# A nanobody against a cyanobacterial phospholipid-binding protein

The target is a phospholipid-binding protein from Cyanobacteriota, or possibly one domain of it.

Target sequence: MQSLVATGHTIRGVCYAKTNYLSQSIAALSAIPPERVGLNGEYDYYGLAKRIKTSFHGQVGREAVKQLTVKQRGSAVILSGQVDTLELLDQLVDLALHTEGTTHVEVHDVQVNVLELAQSVRVA

Starting nanobody, numbered sequentially along the chain: QLQLVESGGGLVQPGGSLRLSCEASGFDFARLDLGWYRQAPGKQRELVAYIVFVGVTTYADSVKGRFTISRDNAKNTVYLQMNSLRPEDTAIYYCAKIKITKNSITADYWGKGTPVTVSS

The two are predicted to dock like this:
Amino acid sequence: MQSLVATGHTIRGVCYAKTNYLSQSIAALSAIPPERVGLNGEYDYYGLAKRIKTSFHGQVGREAVKQLTVKQRGSAVILSGQVDTLELLDQLVDLALHTEGTTHVEVHDVQVNVLELAQSVRVA
Amino acid sequence: QLQLVESGGGLVQPGGSLRLSCEASGFDFARLDLGWYRQAPGKQRELVAYIVFVGVTTYADSVKGRFTISRDNAKNTVYLQMNSLRPEDTAIYYCAKIKITKNSITADYWGKGTPVTVSS
Repeated sequence: MQSLVATGHTIRGVCYAKTNYLSQSIAALSAIPPERVGLNGEYDYYGLAKRIKTSFHGQVGREAVKQLTVKQRGSAVILSGQVDTLELLDQLVDLALHTEGTTHVEVHDVQVNVLELAQSVRVA
Repeated sequence: QLQLVESGGGLVQPGGSLRLSCEASGFDFARLDLGWYRQAPGKQRELVAYIVFVGVTTYADSVKGRFTISRDNAKNTVYLQMNSLRPEDTAIYYCAKIKITKNSITADYWGKGTPVTVSS
């Protein structure tokens, strides 16, 4: 069987949302832009980032993301810092992409452990 | 239904190149993690390379520097560019949907495979 080794990596990338569902109300013509909707439905310039942080805490717990920074630039979500595993990073990016108002997620130098295929001798 | 279809295999001389394609259908491709496996005659199937949906790639030591995995989400396709091919690369190459956990990589779904023969 192949050997697997967890190695620290810094991840950069951009993932785009595949959402095609839009507001269905004519009253929404004057509504808050989706990325500016706050936790209670109010206008909040950082509403998207706050809703994403809340989603992360609810879905994976505060401890799992305590070293992760979530920012927004308009409808772009920017992740930086550290999470324990690539599996967790994949899950967090997916949660962010499913959050109303997100057009894409930018992964800015997030440190993770990545499983690598180790077939050779690792002795120095 | 769910389908992974490999293509691009064939006969090539040592030192040559081939590009394998894996077209996925019935999946949410932008969220797929995909791997290329190979099985040489008389050997167990082995993971060669993988690419996760956030773009991280990893390679087996035996192919590092010669093989490149990539994806094109617009075409629902993952590629394996194989350069500097050697006779020991002779195998049936399989595309698979993978799941990566803390300590393991497993395949949830397999294509039928595409044969690659590297021979003079």

All structures and effects on binding described here are computational predictions, not measurements.

## CDR3, CDR2 and the target's strands

Step 1. What does Asn103Ser, in the nanobody's CDR3, do to target engagement?

Prediction: Probably weaker engagement. Neither the starting design nor the mutant can be placed reliably on the target, so no contacts explain the cost of this smaller polar side chain. The starting design remains the running best.

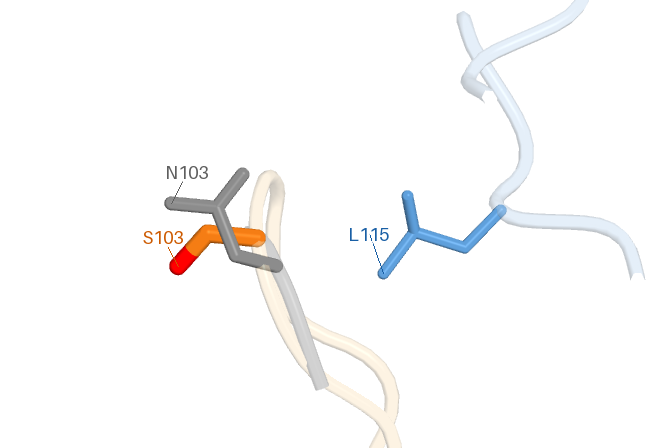
Asn103Ser near target Leu115, with the old side chain in gray, the new one in orange and target residues in blue. Only one of the repeated predictions is pictured each time, with dashes for its possible hydrogen bonds; a bond that most other predictions lack is treated as absent in the text.

Step 2. Is Val56Ile, in CDR2, favourable or unfavourable for binding?

Prediction: Strongly favourable. With valine the nanobody's placement is uncertain, whereas Ile56 rests against target His9, Ile11 and Val114 in a well-defined complex. The extra carbon plausibly lets it fill out this largely nonpolar patch of strands. The mutant becomes the running best.

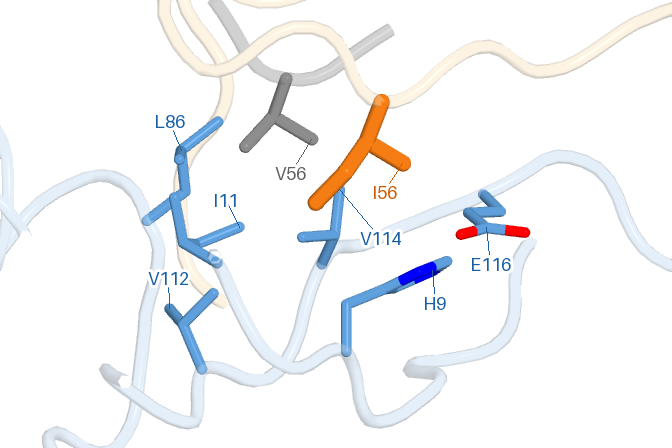
Val56Ile among target His9, Ile11, Leu86 and Val114.

Step 3. Thr58Glu, also in CDR2, would impair recognition of the target. True?

Prediction: True, recognition would be severely impaired. Thr58 lies against target Glu116, and with glutamate there the nanobody has no dependable placement. A longer side chain may not fit, and its negative charge could repel Glu116. Threonine stays.

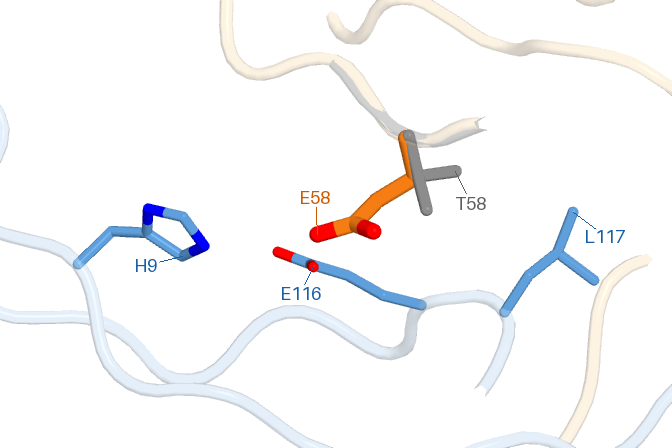
Thr58Glu overlaid on the earlier design's pose, with target His9, Glu116 and Leu117.

Step 4. What is the consequence of the CDR2 mutation Tyr50Gly for target engagement?

Prediction: Probably stronger engagement. Tyr50 hydrogen-bonds to the backbone of target Leu115 and leans on Glu116, while Gly50 makes no lasting contact with the target. Those losses do not explain the gain, although removing the ring may let neighbouring residues settle better. Tyr50Gly joins Val56Ile in the running best.

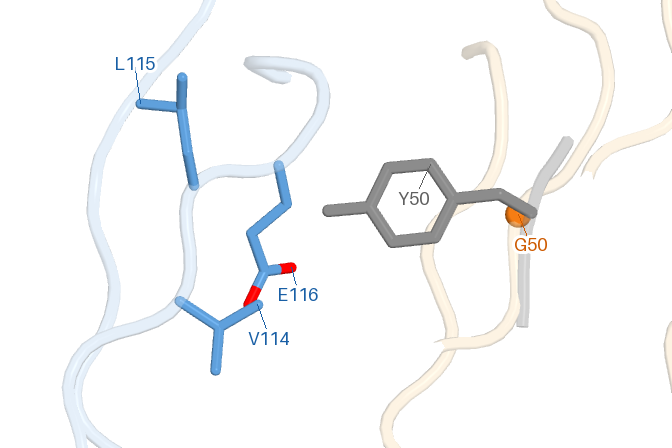
Tyr50Gly beside target Val114, Leu115 and Glu116.

Step 5. Does Ser104Thr, in CDR3, favour or disfavour binding?

Prediction: It is strongly unfavourable. Ser104 only grazes target Leu4 and Leu115, yet the threonine mutant yields no reliable complex. Such light contacts hardly account for so large an effect; the branched side chain may alter the loop's shape. Serine stays.

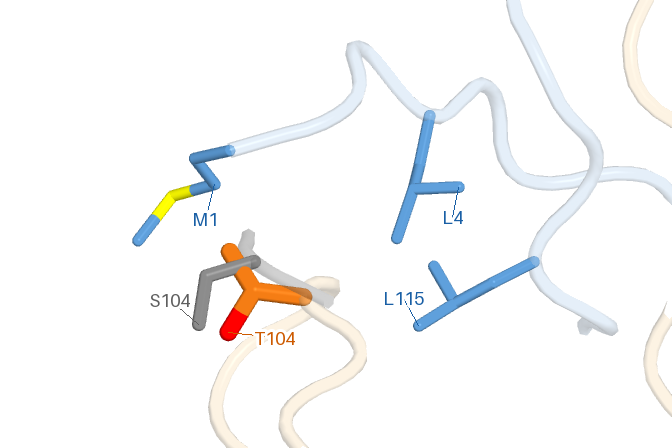
Ser104Thr with target Met1, Leu4 and Leu115.

Step 6. Thr58Ser, in CDR2, would impair recognition of the target. True?

Prediction: Not true; recognition stays about steady. In the running best, Thr58 touches target Glu116 and now also hydrogen-bonds to the backbone of Leu117. Serine keeps both interactions, which suggests that threonine's methyl group is dispensable. With no clear gain, the mutation is not carried forward.

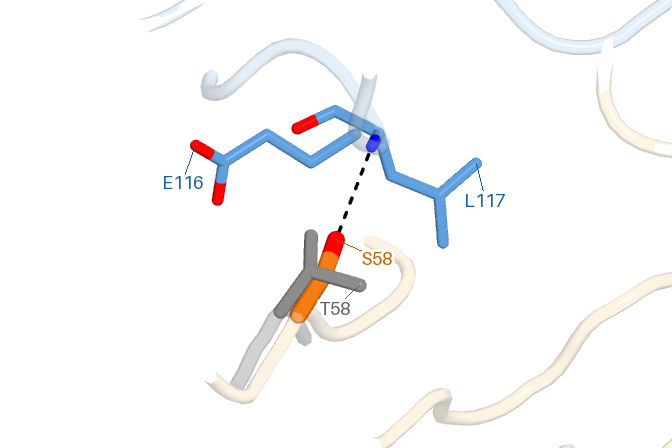
Thr58Ser beside target Glu116 and Leu117.

## The target's helix and neighbouring strands

Step 7. How does Phe53Glu, in CDR2, affect target engagement?

Prediction: Probably much weaker engagement. Phe53 nestles against target Tyr16 and the helix residues Leu86, Leu89 and Asp90, while its backbone hydrogen-bonds to Tyr16. The glutamate mutant has no settled position on the target. It likely suffers from losing the ring's nonpolar packing and from bringing a negative charge near Asp90. Phenylalanine stays.

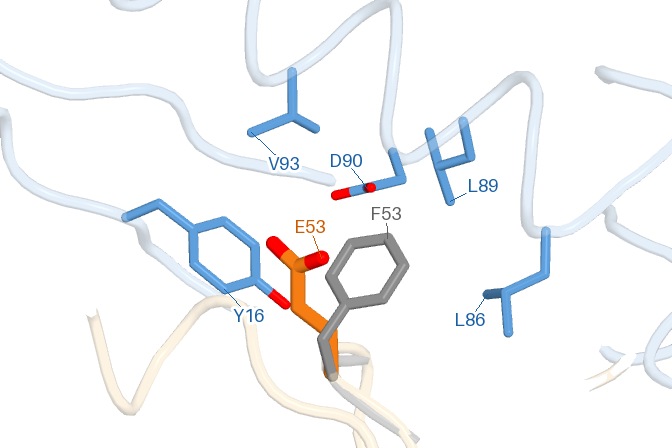
Phe53Glu overlaid on the earlier design's pose, with target Tyr16, Leu86, Leu89 and Asp90.

Step 8. Is Thr58Val, in CDR2, favourable or unfavourable for binding?

Prediction: Strongly unfavourable. Valine has nearly the shape of threonine but lacks a hydroxyl to offer the backbone of target Leu117, and the modelled complex becomes uncertain. Since serine is tolerated while valine and glutamate are not, the position appears to need a small side chain bearing a hydroxyl. Thr58 is retained.

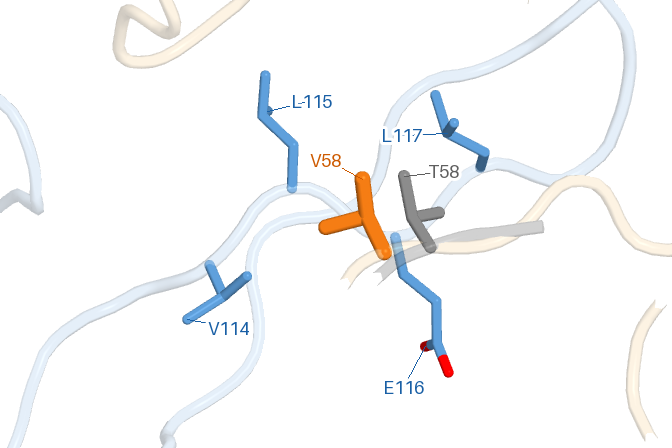
Thr58Val alongside target Val114, Leu115, Glu116 and Leu117.

Step 9. Ile105Val, in CDR3, would impair recognition of the target. True?

Prediction: True, and by a wide margin. Ile105 sits against target Leu4 and Leu115, and shortening it by a carbon leaves no convincing arrangement of the two proteins. Isoleucine's full reach may be needed to span these leucines. The running best is unchanged.

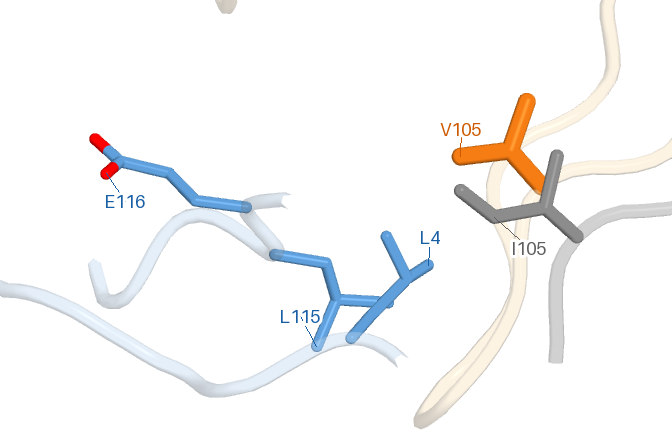
Ile105Val with target Leu4, Leu115 and Glu116.

Step 10. What does Phe53Lys, in CDR2, do to target engagement?

Prediction: Probably much weaker engagement. Lysine could in principle pair with target Asp90, but the mutant cannot be placed with confidence. Both charges fare badly here, which points to the loss of the phenyl ring's fit against Tyr16, Leu86 and Leu89 as the shared problem. Phe53 is retained.

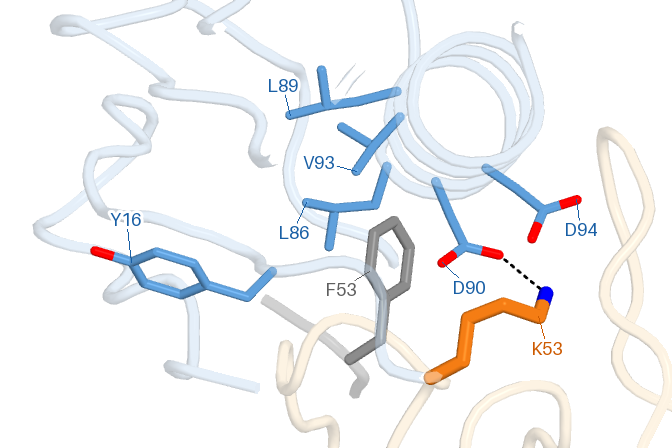
Phe53Lys among target Tyr16, Leu86, Leu89, Asp90 and Asp94.

Step 11. Does Arg31Tyr, in CDR1, favour or disfavour binding?

Prediction: It is strongly unfavourable. Arg31 forms salt bridges with target Asp90 and Asp94, hydrogen-bonds to the Asp90 backbone and lies against Tyr16 and Asp94. With tyrosine, no clear binding mode emerges. The aspartates sit about one helical turn apart, forming an acidic patch that a neutral ring probably cannot satisfy. Arginine stays.

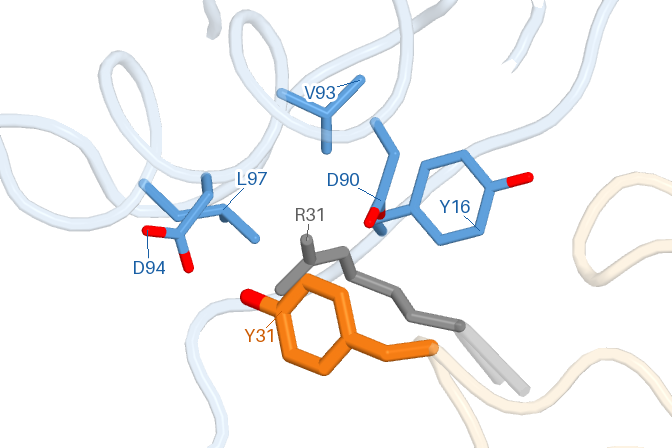
Arg31Tyr overlaid on the earlier design's pose, with target Tyr16, Asp90 and Asp94.

Step 12. Thr101Glu, in CDR3, would impair recognition of the target. True?

Prediction: True, recognition would suffer greatly. Thr101 makes only glancing contact with target Glu87 and Leu115, and the mutant's position on the target is unresolved. Repulsion between the new carboxylate and Glu87 is a reasonable inference, since charges interact without close packing. Threonine stays.

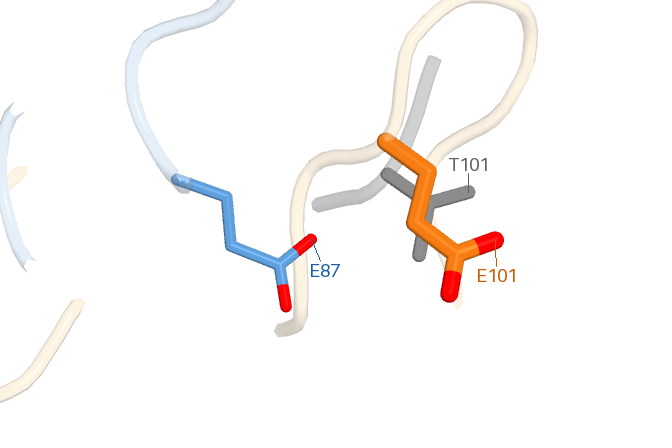
Thr101Glu near target Glu87.

Step 13. What is the consequence of the CDR2 mutation Val52Ile for target engagement?

Prediction: Probably much weaker engagement. Val52 presses against target Leu86, and with isoleucine the complex is no longer well defined. The same added carbon that helps at position 56 may find no room here. Valine stays.

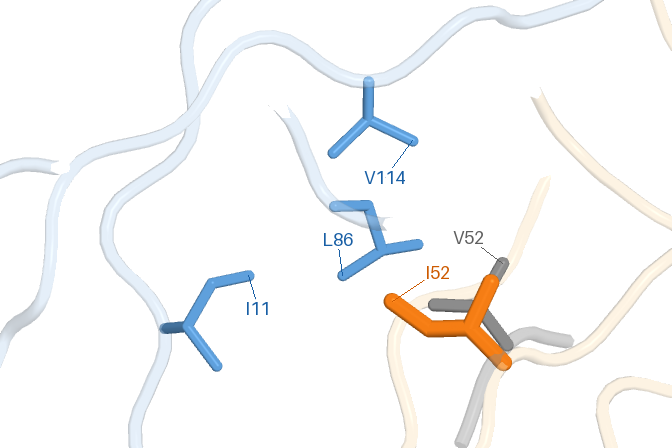
Val52Ile with target Ile11, Leu86 and Val114.

Step 14. Is Ala30Phe, in CDR1, favourable or unfavourable for binding?

Prediction: Strongly unfavourable. Phe30 touches target Tyr16, as Ala30 does, but the nanobody's neighbouring Arg31 loses its own packing against that tyrosine. The large ring may therefore disturb a more useful interaction next door. Alanine stays.

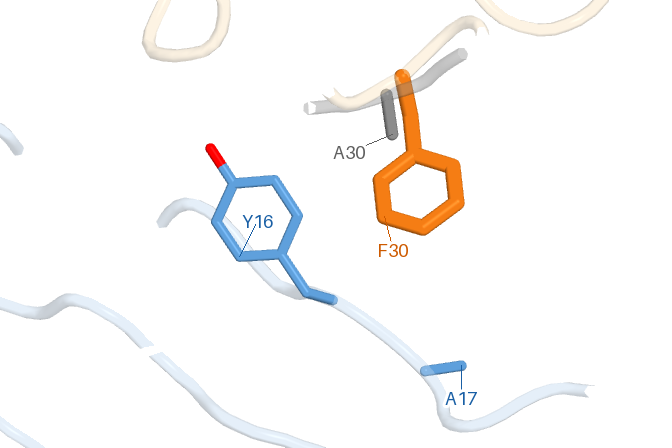
Ala30Phe beside target Tyr16 and Ala17.

## Around target Leu86 and Leu115

Step 15. Ile100Val, in CDR3, would impair recognition of the target. True?

Prediction: Not true; recognition would improve. Ile100 contacts target Leu115, whereas Val100 contacts both Leu115 and Leu86. The shorter side chain may let the loop sit closer to the helix while remaining hydrophobic. Ile100Val joins Tyr50Gly/Val56Ile in the running best.

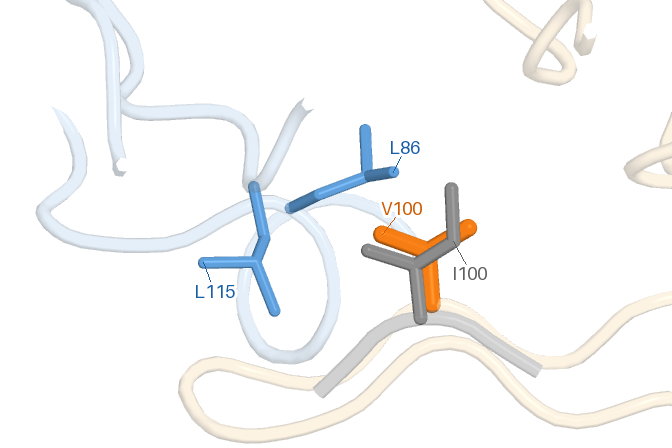
Ile100Val with target Leu86 and Leu115.

Step 16. How does Asn103Phe, in CDR3, affect target engagement?

Prediction: Probably much weaker engagement. Asn103 just brushes target Leu4 and Leu115. A phenyl ring might seem to suit those leucines, yet the mutant finds no reliable placement, and the contacts do not reveal why. Asparagine stays.

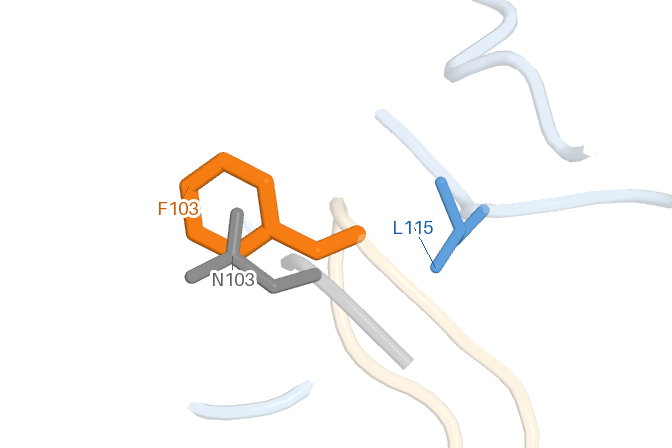
Asn103Phe overlaid on the earlier design's pose, near target Leu115.

Step 17. Does Phe53Tyr, in CDR2, favour or disfavour binding?

Prediction: It is strongly unfavourable. Tyrosine adds only a hydroxyl to the ring that lies against target Tyr16, Leu86, Leu89 and Asp90, but confidence in the complex is lost. Taken with the glutamate and lysine results, this suggests a snug site with little tolerance for a polar tip. Phenylalanine stays.

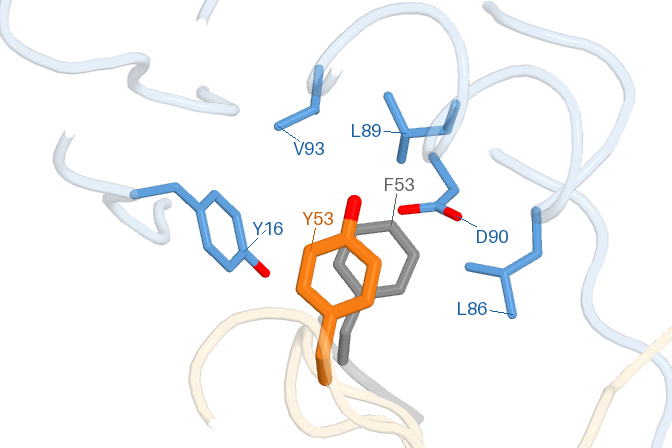
Phe53Tyr overlaid on the earlier design's pose, with target Tyr16, Leu86, Leu89 and Asp90.

Step 18. Asn103Tyr, in CDR3, would impair recognition of the target. True?

Prediction: True, recognition would be severely impaired. Asparagine's contact with target Leu4 and Leu115 is faint, yet tyrosine leaves the nanobody's placement in doubt. Phenylalanine also loses, as does the smaller serine in the starting design, so bulk alone is an unlikely explanation. Asn103 may support the shape of the loop, and it is retained.

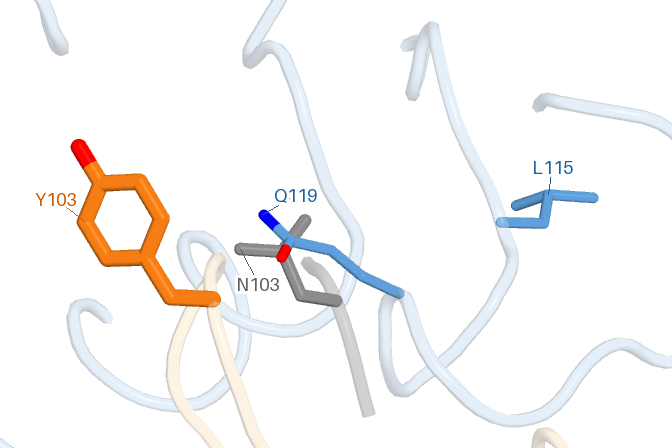
Asn103Tyr near target Leu115 and Gln119.

## The whole interface

The best design overall is Tyr50Gly/Val56Ile/Ile100Val. It is predicted to engage the target far better than the starting nanobody, and its interface is modelled with confidence.

Final sequence: QLQLVESGGGLVQPGGSLRLSCEASGFDFARLDLGWYRQAPGKQRELVAGIVFVGITTYADSVKGRFTISRDNAKNTVYLQMNSLRPEDTAIYYCAKIKVTKNSITADYWGKGTPVTVSS

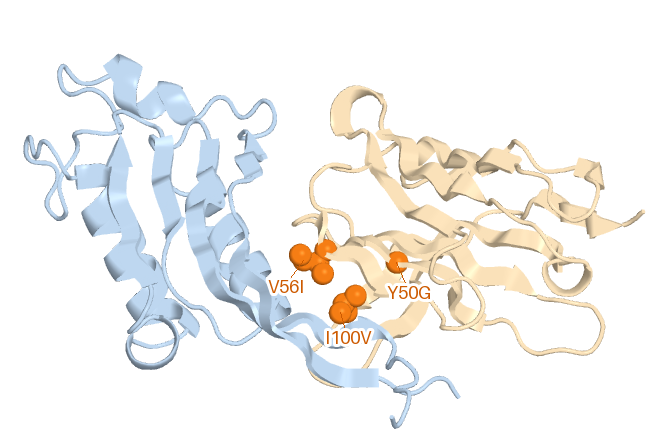
The final complex, with the target in pale blue, the nanobody in pale orange and side chains that differ from the start as orange spheres.

At the target's helix and Tyr16, the predictions favour an unmodified phenyl ring at nanobody position 53 and a positively charged arginine at 31, facing target Asp90 and Asp94. Their neighbours do better small, with alanine at 30 and valine at 52.

Along the target's strands, the predictions favour hydrophobic side chains of closely matched length: isoleucine at nanobody positions 56 and 105, and valine at 100. Position 58 suits threonine or serine, whose hydroxyl can reach the backbone of target Leu117, and position 50 does better with glycine than tyrosine. Nanobody Leu47, Val54, Tyr59, Asp61, Lys64 and Lys102 also contact the target in the model, but their preferences are untested.

The changes to avoid, by these predictions, are acidic side chains facing target Glu87 or Glu116, charged or polar replacements for nanobody Phe53, and aromatic rings at positions 30, 31 or 103. Even lightly contacting CDR3 residues are sensitive, so the predictions favour keeping Asn103 and Ser104.